# Reshaping a nanobody against Josephin-2

The target is mouse Josephin-2: MSQAPEARPSPPSVYHERQRLELCAVHALNNVLQEQLFSQEAADEICKRLAPDSRLNPHRSLLGTGNYDVNVIMAALQGLGLAAVWWDRRRPLSQLALPQVLGLILNLPSPVSLGLLSLPLRRRHWVALRQVDGIYYNLDSKLRAPEALGDEDGVRTFLAAALAQGLCEVLLVVTKEVEEAGCWLNTS

The starting nanobody, numbered sequentially along its chain: QLQLVESGGGLVQAGGSMRLSCAASGTITDYYMGWHRQAPGKQRELVAKIFLLLSNYDDSVKGRFTISRDNTKNTVYLQMNSLKVEDTAVYYCAARHIWDVRKTYWGQGTQVTVSS

The structures and binding effects described here may be plausible, but all are computed rather than measured.

## CDR2 and CDR3 at the interface

Q: Trial 1 changes the binder with L54Y and N56W in CDR2 and R102Q in CDR3. L54 rests on target L37, F38 and L80, N56 grazes target Q36 and L37, and R102 meets target S13 and D133. What happens?

A: The variant is predicted to bind far worse, so the starting design remains the incumbent, the best so far. No reliable pose emerges to show which change is responsible.

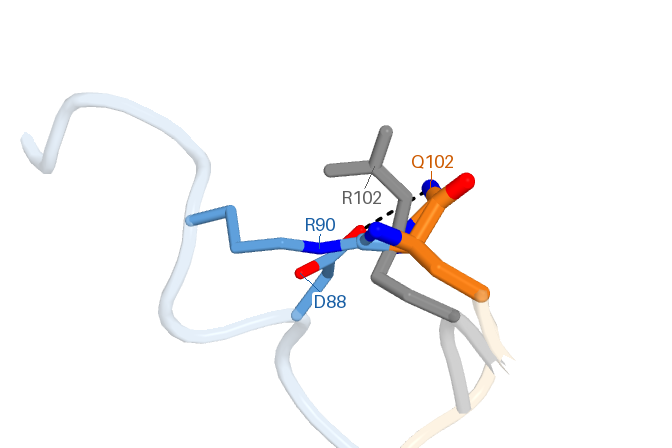
R102Q near target D88 and R90, with the old binder overlaid on the new pose (old side chain gray, new orange, target blue). Here and below, any dashes link polar atoms that lie close in one sampled model; only those that persist from model to model count as bonds in the text.

Q: Binder L53 lies against target L80. How does L53E fare in trial 2?

A: It is a poorer predicted binder. The pose shifts, E53 only brushes target G79, and binder L52 and W99 lose contact with target L82 and Q100, respectively. Glutamate may support this version of the loop less well than leucine.

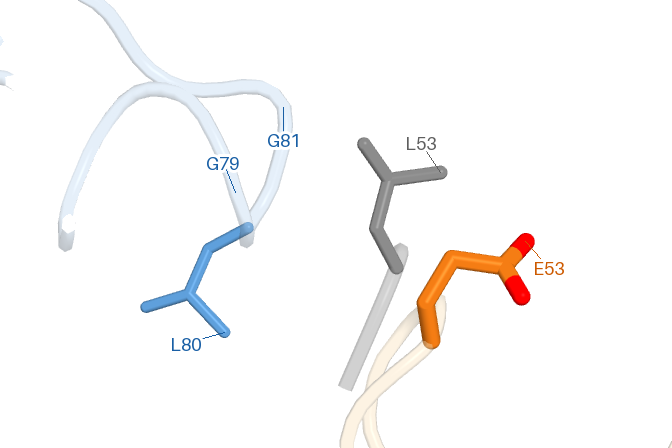
L53E beside target G79, L80 and G81.

Q: Trial 3 replaces the same leucine on target L80 with a small, uncharged residue. What does L53T do?

A: It is also expected to reduce affinity. T53 just reaches target G79, and the same L52 and W99 contacts disappear, suggesting that the cost involves neighboring packing and goes beyond charge.

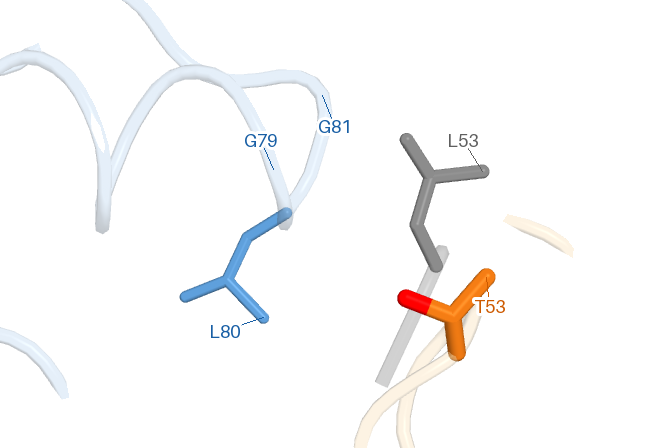
L53T beside target G79, L80 and G81.

Q: In CDR3, R96 forms a salt bridge with target E35 and a hydrogen bond to the backbone of target Q34. What follows from R96K in trial 4?

A: Predicted binding is about the same, and the incumbent stays. Lysine makes both interactions, so a long, positively charged side chain may be what counts here.

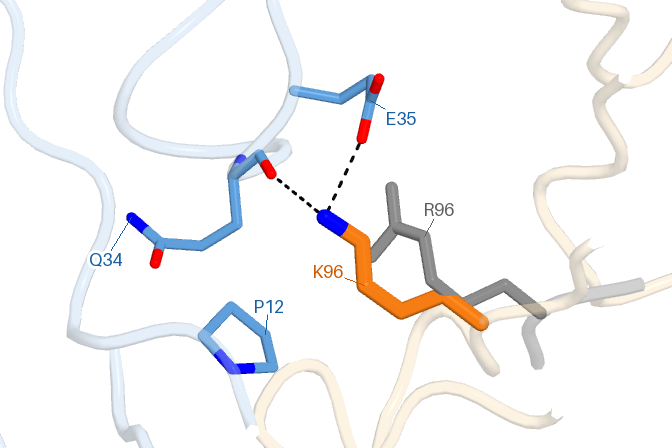
R96K with target P12, Q34 and E35.

Q: Trial 5 combines F51M, N56V and V101S. In CDR2, F51 skims target L37, L80 and L82, and N56 skims target Q36 and L37. In CDR3, V101 sits against target Q34 and V132. What is the result?

A: The modelled interaction gets much weaker, with no dependable pose. Serine may give up useful nonpolar contact at 101, but that change is not isolated.

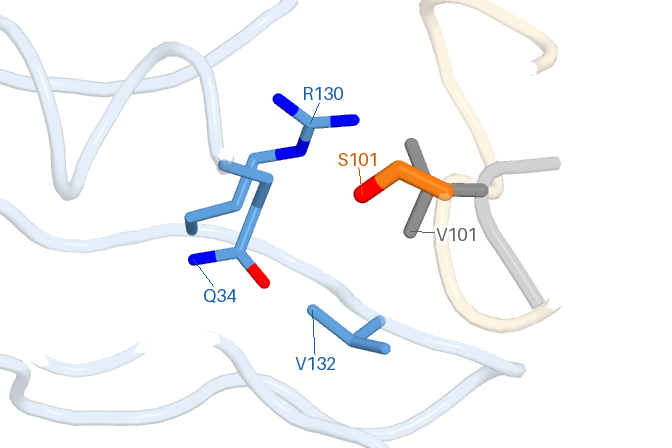
Binder V101S with target Q34, R130 and V132.

Q: Trial 6 makes R102L alone, at the binder arginine touching target S13 and D133. How does leucine compare?

A: This is a far poorer predicted binder, and its placement is uncertain. Leucine's side chain offers neither charge nor hydrogen bonds, which probably makes it an unsuitable neighbor for the target's aspartate.

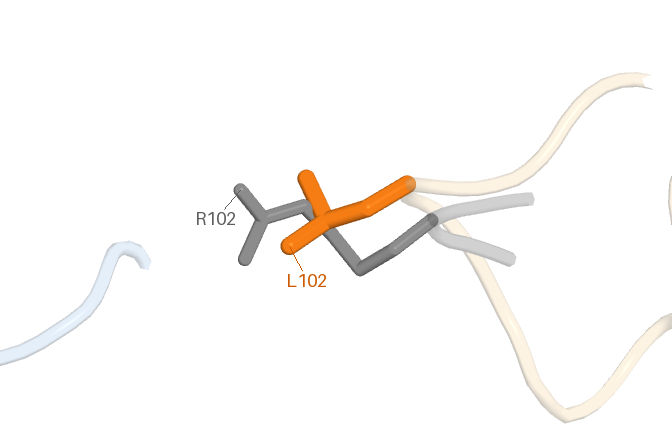
R102L, with the old binder overlaid on the new pose.

Q: Trial 7 brings together L54A, W99N and V101I. Binder L54 contacts target L37, F38 and L80. In CDR3, W99 covers target Q100, V101 and L102, while the binder's own V101 meets target Q34 and V132. What happens?

A: The set is expected to reduce affinity sharply, and no trustworthy pose is found. Shrinking two hydrophobic side chains together may remove too much packing from this design, though their separate effects are unknown.

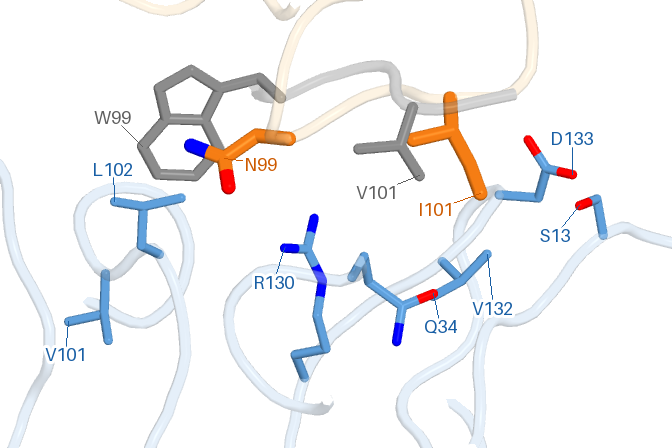
Binder W99N and V101I near target Q34, V101, L102 and V132.

## CDR1 and its neighbors around target E35

Q: Trial 8 applies Y32F, L52G and L53E to the starting design. In CDR1, Y32 touches target E35 and hydrogen-bonds to the backbone of target L33. Binder L52 lies on target L80, G81 and L82, and L53 on target L80. How does the combination do?

A: It is predicted to bind better and becomes the incumbent. F32 nestles against target L33 and E35, and binder R96 gains a hydrogen bond to the L33 backbone. G52 has no lasting contact, E53 grazes target G79, and binder L54 leaves target L80.

Since L53E alone was unfavorable, its companions apparently compensate or change its setting. Removing the tyrosine hydroxyl might free that backbone for R96, or glycine might let CDR2 relax.

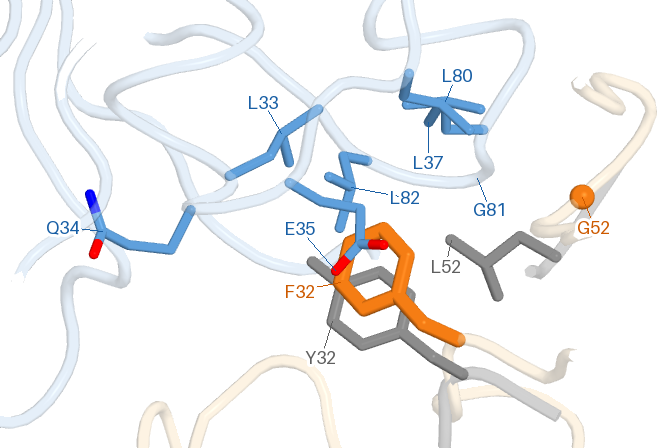
Y32F and L52G with target L33, E35, L80 and L82.

Q: Trial 9 tries F32Y, R96Y and V101S. Binder F32 touches target L33 and E35, R96 pairs with target E35 and the L33 and Q34 backbones, and V101 meets target Q34 and V132. What is the effect?

A: The modelled interaction becomes far weaker, leaving no credible pose. Tyrosine cannot replace arginine's salt bridge, a plausible cause, although the other changes may contribute.

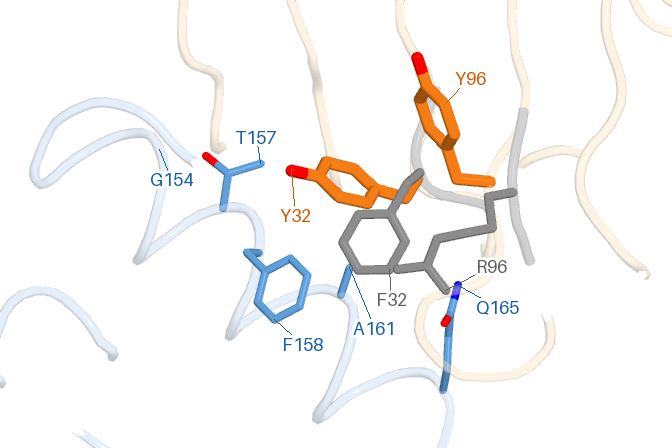
F32Y and R96Y near target T157, F158 and A161, with the old binder overlaid on the new pose.

## CDR3 along the target's strands

Q: Trial 10 makes W99L, V101I and T104L. Binder W99 spans target Q100, V101 and L102, binder V101 contacts target Q34 and V132, and T104 brushes target E6. How do these aliphatic replacements fare?

A: The design is predicted to bind worse. In a shifted pose, L99 touches target L102 and makes a backbone hydrogen bond to target R130, I101 meets target P12 and V132, and L104 has no stable partner. Binder R102 stops packing against target D133. The new shapes may seat CDR3 less snugly.

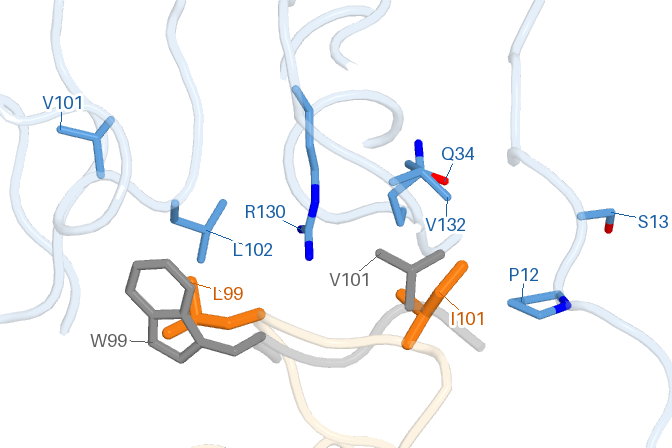
Binder W99L and V101I with target P12, L102, R130 and V132.

Q: Trial 11 combines F51W, R102N and T104D. In the incumbent, F51 rests on target L80, R102 touches target P12 and forms a salt bridge with target D133, and T104 grazes target E6. What comes of it?

A: Expected affinity hardly moves, so the incumbent stays. W51 keeps the target L80 contact and hydrogen-bonds to its backbone, while D104 makes no consistent contact. N102 hydrogen-bonds to target D133, which leucine's side chain could not do. A suitably placed polar group may suffice here, though the glutamine combination in trial 1 shows that polarity is no guarantee.

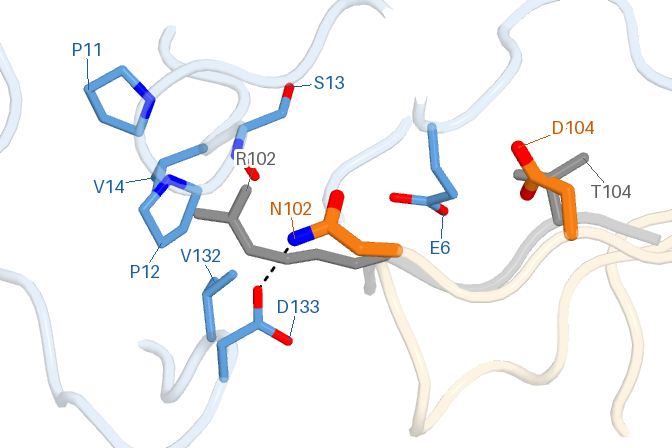
R102N and T104D with target E6, P12, S13 and D133.

## The target's helices and the flanking loops

Q: Binder L54 now contacts target L37 and F38. What does L54Y do by itself in trial 12?

A: It is expected to enhance affinity greatly, giving a new incumbent. Y54 keeps both contacts and reaches the target's helical residues I46, A76, G79 and L80. The larger ring probably fills a mostly hydrophobic patch that leucine only partly covered. Trial 1 included this same change, so its companions or the earlier background presumably masked the benefit.

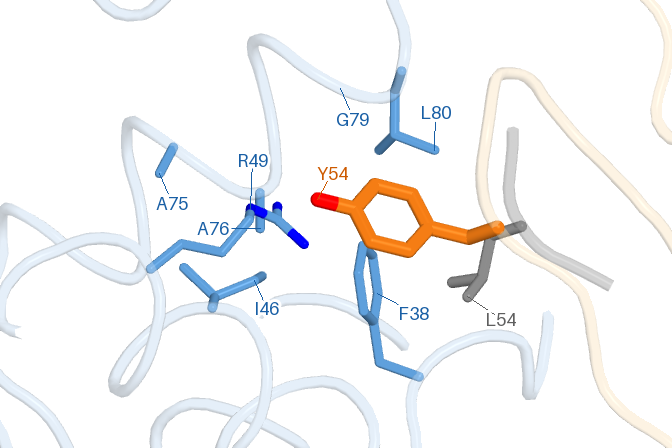
L54Y among target F38, I46, A76, G79 and L80.

Q: Trial 13 introduces F32Y, D100Y and V101F. Binder F32 lies on target L33 and E35, D100 skims target R130, and V101 meets target Q34 and V132. How do these aromatics fare?

A: The result is a much poorer predicted binder that cannot be placed with confidence. Added bulk may crowd CDR3, or the restored hydroxyl at 32 may interfere, but the trial cannot separate these ideas.

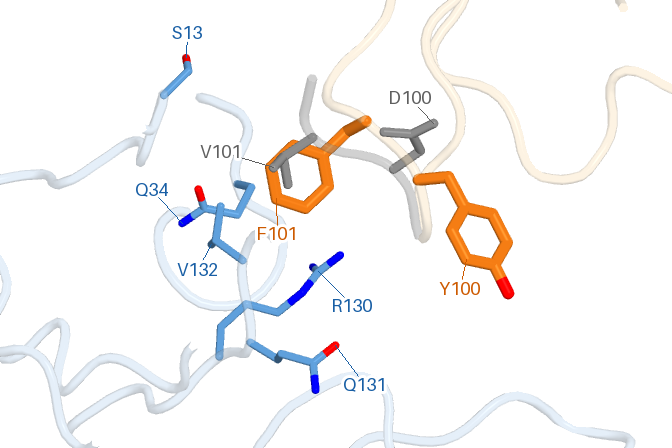
Binder V101F and D100Y with target Q34, R130 and V132.

Q: Trial 14 makes T29I, N56V and D100E. In CDR1, T29 has no persistent contact. Binder N56 touches target L37 and hydrogen-bonds to the target backbone at Q36 and L37, while D100 brushes target R130. What happens?

A: The modelled interaction gets slightly stronger, and all three changes carry forward. V56 rests on target L37 without the hydrogen bonds, and neither I29 nor E100 holds a contact. Binder E53 gains a salt bridge with target R49, which may help, but the changed residues' own contacts do not explain the gain.

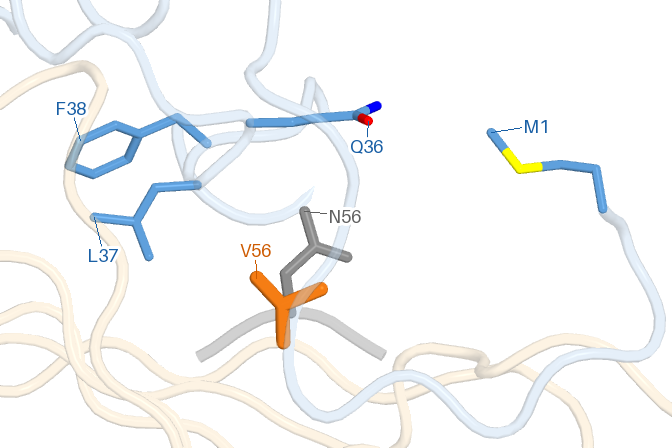
N56V with target Q36, L37 and F38.

Q: Trial 15 tries E53L, Y54A and W99R. Binder E53 pairs with target R49 and contacts target G79, including a hydrogen bond between backbones. Y54 covers target L37, F38, I46, A76, G79 and L80, and W99 covers target Q100, V101 and L102. What is the outcome?

A: Predicted binding is roughly unchanged, and the incumbent stays. L53 keeps the target G79 interactions but loses the salt bridge, A54 touches only target L37, and R99 hydrogen-bonds to the backbone of target Q100. The contacts do not explain why losing so much packing costs so little.

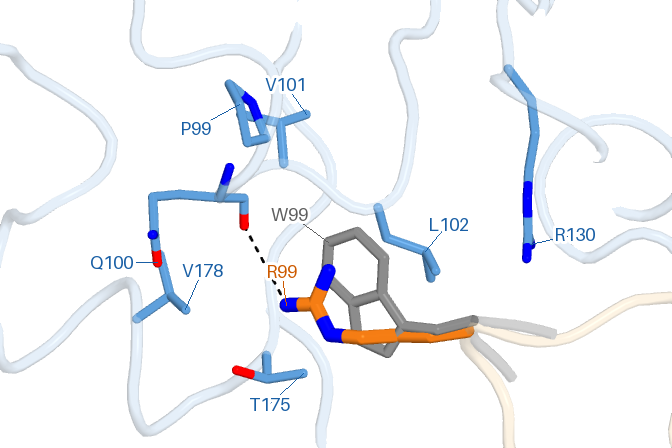
W99R with target P99, Q100, V101 and L102.

## The whole interface

The best design comes from trial 14. It carries T29I, Y32F, L52G, L53E, L54Y, N56V and D100E, has a confidently modelled interface, and is predicted to bind far better than the start.

Its sequence: QLQLVESGGGLVQAGGSMRLSCAASGTIIDYFMGWHRQAPGKQRELVAKIFGEYSVYDDSVKGRFTISRDNTKNTVYLQMNSLKVEDTAVYYCAARHIWEVRKTYWGQGTQVTVSS

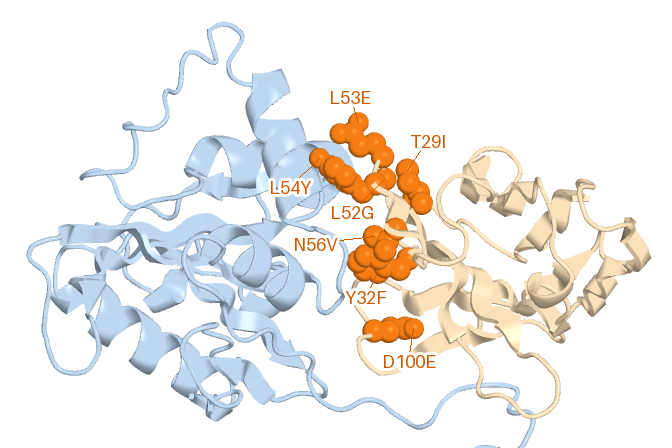
The final complex, with the target pale blue, the binder pale orange and side chains that differ from the start as orange spheres.

In CDR2, the predictions favor tyrosine at 54, reaching from target L37 and F38 onto the helices. This is the clearest single gain, although one combination tolerates alanine. Around it, they favor an aromatic at 51 against target L80 and, in the company of F32 and G52, accommodate glutamate at 53 near target R49.

Around target E35, the favored arrangement has phenylalanine at binder position 32 and positive charges at 49 and 96. Arginine or lysine serves at 96, while K49 was never varied.

In CDR3, the predictions favor hydrophobic I98 (also never varied) and W99 against target L102, a compact valine at 101 against target V132, and arginine or possibly asparagine at 102 facing target D133.

They argue against leucine at binder position 102 and against making 53 polar on its own. Every combination that replaces binder V101 or restores Y32 is also predicted to bind worse, though neither change was tested alone.